# Redesigning a minibinder against a glycine cleavage system repressor

The target is the glycine cleavage system transcriptional repressor from Permianibacter.

Target sequence: MSSLLVCSALGPHSPEVVPEFARLATECQCTIIDMRVSVLGRDIVLGILLTGHWNALAKFEMQSATLANRLELVFNTRRTQATQLPDASLPYSVQIFSSDNVNLISDVTSFFVQQGVAIQELFANTYQAHQTGGTVSVLNLAIAIPASTHLNALRDQFQMLCDECNLDGIMEPIKS

Starting binder sequence: GDRRERRRKRRSRRKIERLIEIIKQLIDAIKDGDRNKSDRRRLEKILPKLARRLLEKIRDFRDRKG

All structures and binding outcomes here come from computed models of the complex, not from measurements.

## 1. D28S and A29G

Combining D28S with A29G likely disfavors complex formation. In the parent, the best design so far, D28 on the binder's first helix hydrogen-bonds to the target loop at Q131 and T132, while binder A29 grazes target Y127 and Q128. The variant cannot be placed reliably, so its contacts are unknown, though glycine may destabilize the helix. Both changes are dropped.

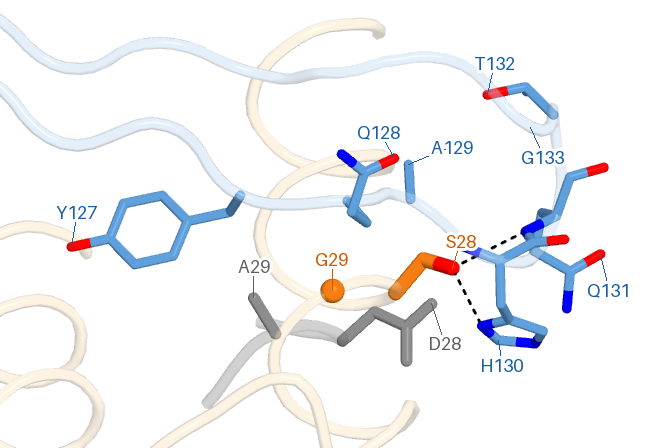
D28S and A29G beside target residues Y127 to G133, with old side chains gray, new ones orange and the target's residues blue. These views use one predicted model apiece and draw its polar contacts as dashes; the description keeps to bonds found in a majority of the models.

## 2. I22L, K49Y and L50Y

Consider I22L, K49Y and L50Y, which together tend to worsen predicted binding. Binder I22, on the first helix, and L50, on the second, both rest against target F97, while binder K49 only skims the surface. The new arrangement is uncertain, but reshaping the side chains around F97 may spoil a close hydrophobic fit. The parent stays.

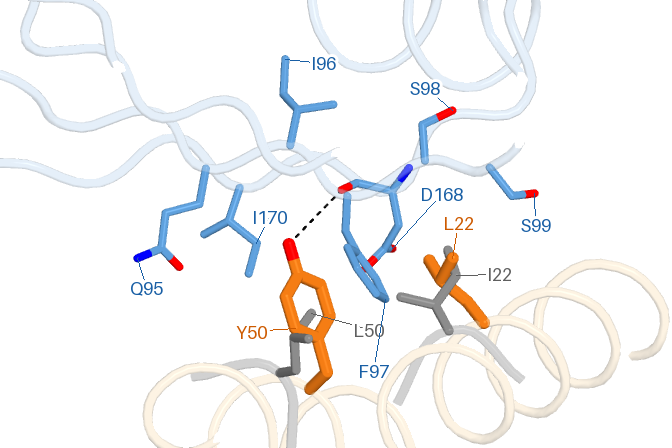
I22L and L50Y near target F97, S98, D168 and I170.

## 3. A29I

Relative to the parent, A29I is predicted to make a better binder of the target. Where alanine hardly reached, isoleucine lies against target Y127, Q128, A129 and V136. Contacts shift elsewhere too, but this lone change earns the credit, probably because the larger hydrophobic side chain fills space over the target's strands. A29I is carried forward.

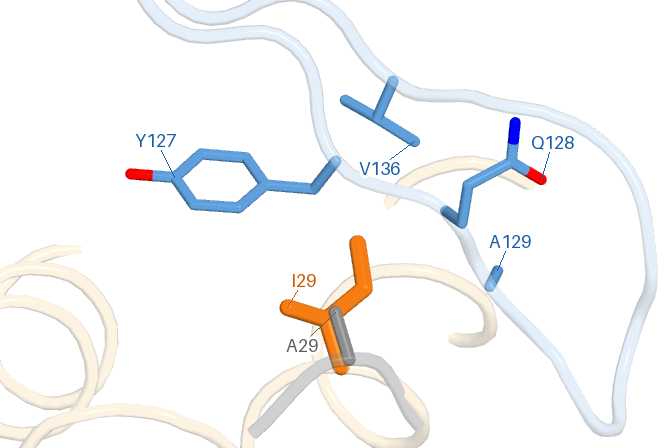
A29I with target Y127, Q128, A129 and V136.

## 4. R42M, L43E and L50F

When R42M, L43E and L50F enter the parent's second helix, predicted binding declines sharply. Beforehand, binder R42 brushes target Y127, L43 leans on that ring, and L50 touches target F97 and I170. No dependable model of the new complex emerges. A charge at binder position 43 or extra bulk at 50 could be responsible, and all three changes are discarded.

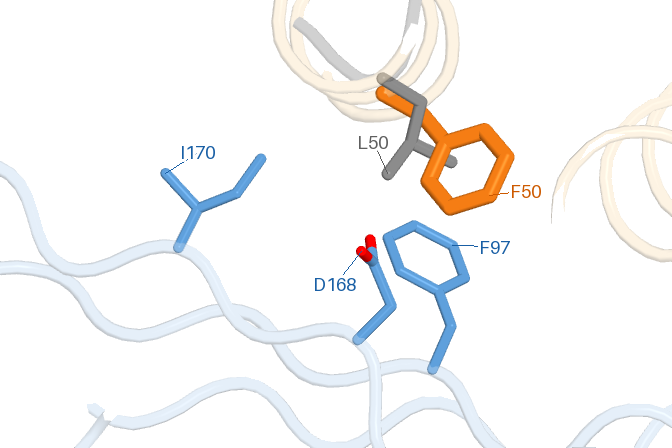
L50F with target F97, D168 and I170.

## 5. K15R, L43F and L50I

The set K15R, L43F and L50I likely disfavors complex formation. Binder K15 forms a salt bridge with target D163, which arginine could in principle preserve. Suspicion therefore falls more on replacing the leucines that meet target Y127 and F97, although the variant's placement is too uncertain to tell. The parent is retained.

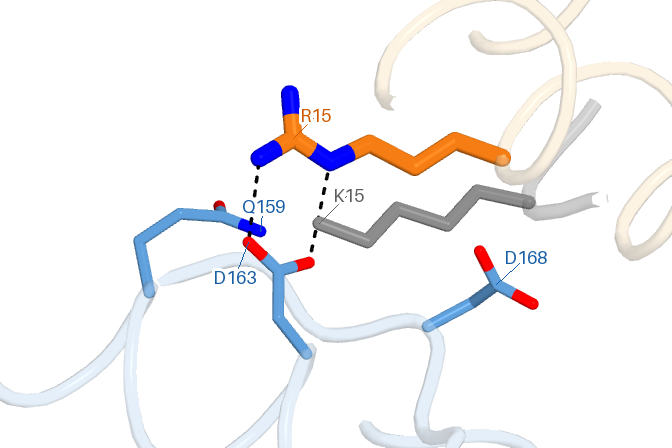
K15R near target Q159, D163 and D168.

## 6. L19P and L26V

Consider L19P with L26V, a pair expected to worsen binding. In the parent's first helix, L19 touches target D168 and L26 touches target F97. The new contacts are unresolved, but proline lacks the backbone hydrogen a helix relies on, and the shorter valine may not reach the target. Neither is kept.

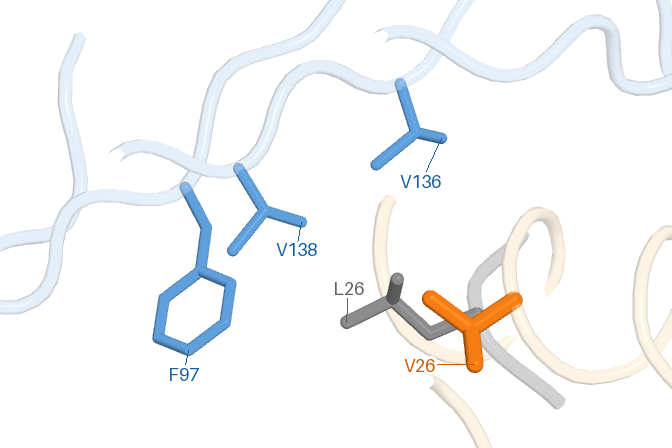
L26V with target F97, V136 and V138.

## 7. L19E and I29A

Compared with the parent, L19E and I29A yield a much poorer binder in the prediction. The variant has no trustworthy docked position. Alanine presumably gives up the packing gained in step 3, while glutamate would put a negative charge beside target D168. The parent keeps L19 and I29.

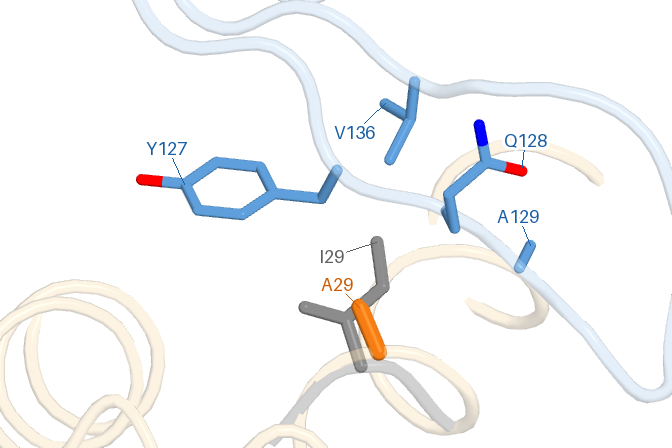
I29A with target Y127, Q128, A129 and V136.

## 8. K15N and R53H

When K15N and R53H are introduced, modelled binding holds about steady. Binder N15 replaces the salt bridge to target D163 with a hydrogen bond. Binder H53 loses arginine's hydrogen bond to target Q159, but keeps the one to the G169 backbone and settles against I170. These trades appear to balance, and the parent stays as it is.

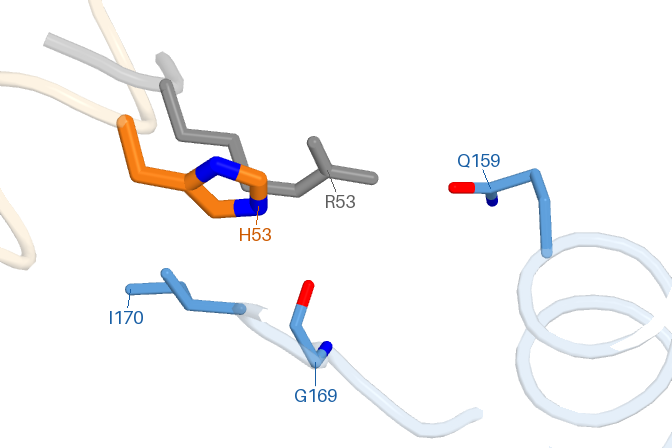
R53H with target Q159, G169 and I170.

## 9. T18, K21 and N25 from R18T, E21K and Q25N

Together, R18T, E21K and Q25N likely favor complex formation. Binder E21 had no lasting partner, whereas K21 touches target S99 and forms a salt bridge with D100. Binder Q25 hydrogen-bonded to the backbone of target G133; the shorter N25 instead bonds to target S99, T132 and the T135 backbone.

Binder T18 still touches target N166 but gives up arginine's bonds to L167 and D168. The new polar contacts plausibly outweigh that loss, though no change is tested alone. All three are carried forward.

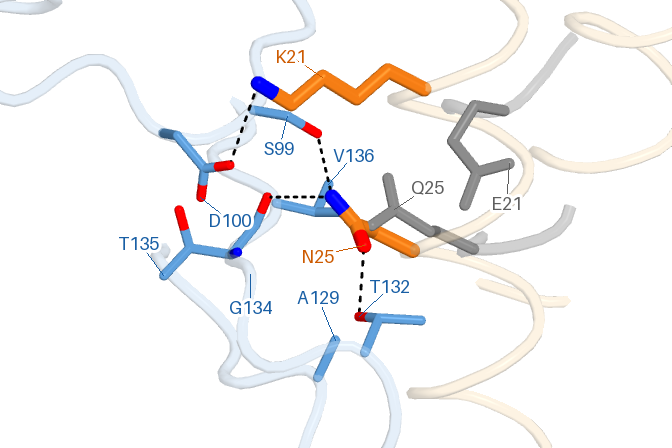
Q25N and E21K among target S99, D100, T132, G134 and T135.

## 10. R14Y, N25F and D28S

Consider R14Y, N25F and D28S, which are predicted to worsen binding greatly. All three original side chains make hydrogen bonds, binder R14 to target N166, and N25 and D28 around the target's T132 loop. The variant's contacts cannot be read with confidence, but phenylalanine cannot reproduce asparagine's bonds and may crowd the loop. The changes are dropped.

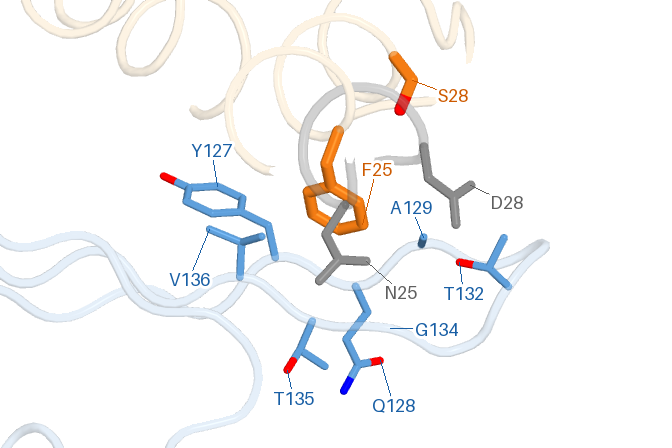
N25F and D28S near target A129, T132, G134, T135 and V136.

## 11. L19V and D28R

Relative to the parent, L19V with D28R gives a better predicted binder. Binder V19 touches target D168 as leucine did, while R28 loses aspartate's hydrogen bonds to target H130, Q131 and T132 and scarcely meets the loop. Elsewhere, binder I22 gains contact with target V136, and binder I29 with target T135.

The contacts do not readily explain the improvement, but they suggest that D28's bonds are dispensable. Both changes are kept.

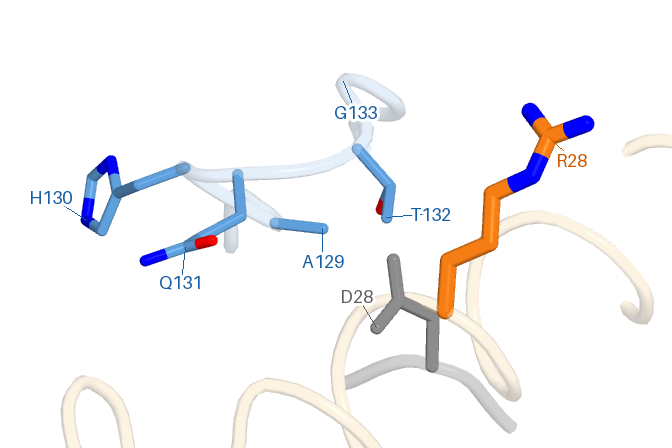
D28R beside target residues A129 to G133.

## 12. T18R, R42D and I46D

When T18R, R42D and I46D are introduced, computed binding falls steeply. Binder R18 adds a salt bridge to target D163 and hydrogen bonds to N166 and L167. On the second helix, however, D42 loses arginine's hydrogen bond to target Y127, and K49 loses its own to target Q95. Binder D46 still meets target F97, but pressing a carboxylate against that nonpolar ring in place of isoleucine is probably costly. The parent stands.

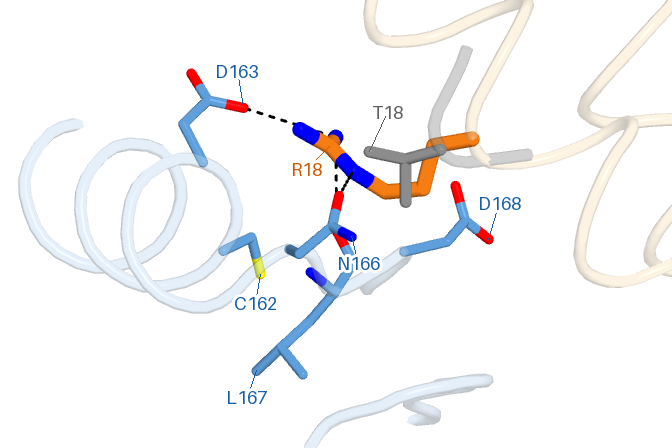
T18R with target D163, N166, L167 and D168.

## 13. R42D, I46Y and K49I

The combination of R42D, I46Y and K49I likely favors complex formation. Binder Y46 keeps the contact with target F97 and extends to V138, while binder I49 trades lysine's hydrogen bond to target Q95 for packing against F97. Binder D42 only grazes target Y127.

Fuller hydrophobic cover of F97 is a reasonable explanation. R42D appears both here and in step 12, so it is unlikely to explain that decline alone. All three changes join the parent.

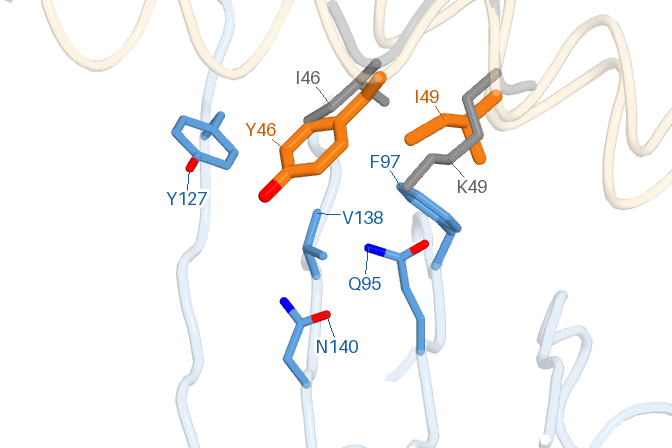
I46Y and K49I with target Q95, F97, Y127 and V138.

## 14. I22F, Y46L and R53G

Consider I22F, Y46L and R53G, which tend to worsen modelled binding severely. In the parent, I22 and Y46 both contact target F97, and R53 bonds to target D168 and the G169 backbone. With no reliable placement for the variant, the causes are conjecture: phenylalanine may be too bulky, leucine may cover less surface, and glycine removes the charge while perhaps loosening the helix. None is kept.

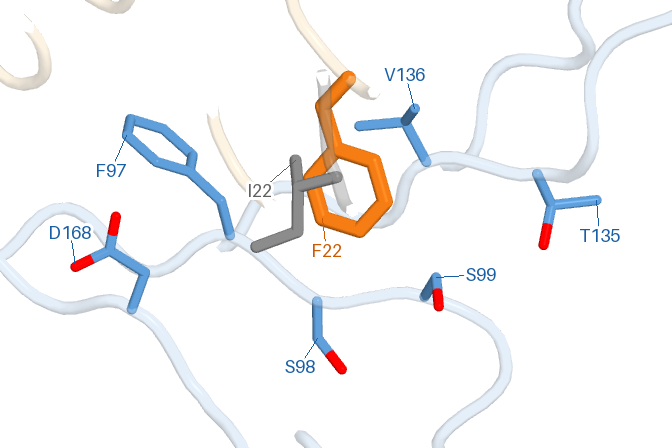
I22F near target F97, S98, S99 and V136.

## 15. K15R and L43A

Against the parent, K15R and L43A are predicted to make a better binder. Binder K15 now only rests against target Q159 and D163, and R15 restores a salt bridge to D163. Binder A43 gives up leucine's contact with target Y127, while the neighboring binder D42 gains a hydrogen bond to that tyrosine. Either change could drive the gain, and K15R now looks an unlikely cause of the decline in step 5. Both are kept.

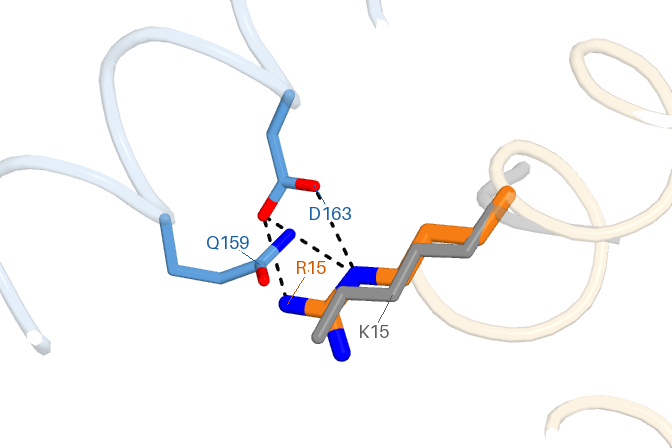
K15R with target Q159 and D163.

## The final design and what the target wants

Step 15 gives the best design overall, with a confidently modelled interface and far better predicted binding than the start.

Final binder sequence: GDRRERRRKRRSRRRIETVIKIIKNLIRIIKDGDRNKSDRRDAEKYLPILARRLLEKIRDFRDRKG

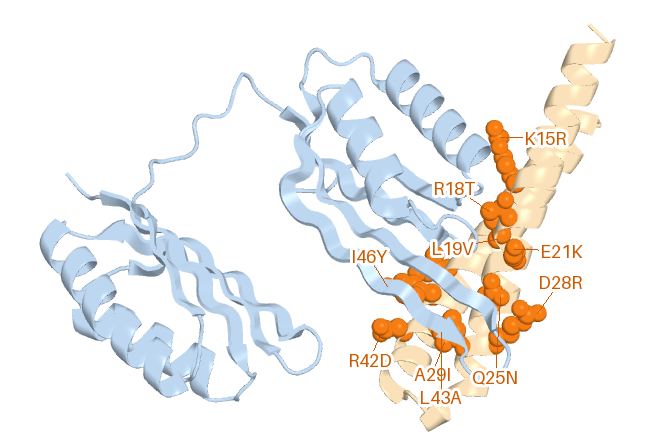
The whole final complex, with the target pale blue, the binder pale orange and side chains that differ from the start as orange spheres.

The predictions favor a hydrophobic center laid over the target's strands. Binder I22, Y46, I49 and L50 surround target F97, while binder L26 and I29 cover target V136, with I29 also reaching Y127 through A129. Isoleucine over alanine at binder position 29 is the only preference shown by a lone change; the others are inferred from combinations.

Around that center, the models favor positive side chains facing the target's acids: binder R15 at target D163, K21 at D100, and R53 and K57 at D168. Compact polar residues add hydrogen bonds, binder N25 to target S99 and T135, and binder D42 to target Y127. Binder positions 18 and 43 tolerate small residues, and position 28 need not grip the loop.

The predictions argue against acidic residues at binder positions 19 and 46, phenylalanine at 22 or 25, and proline or glycine within the helices. They also favor keeping binder I22 and L50, since every design replacing either fares worse, although always alongside other changes.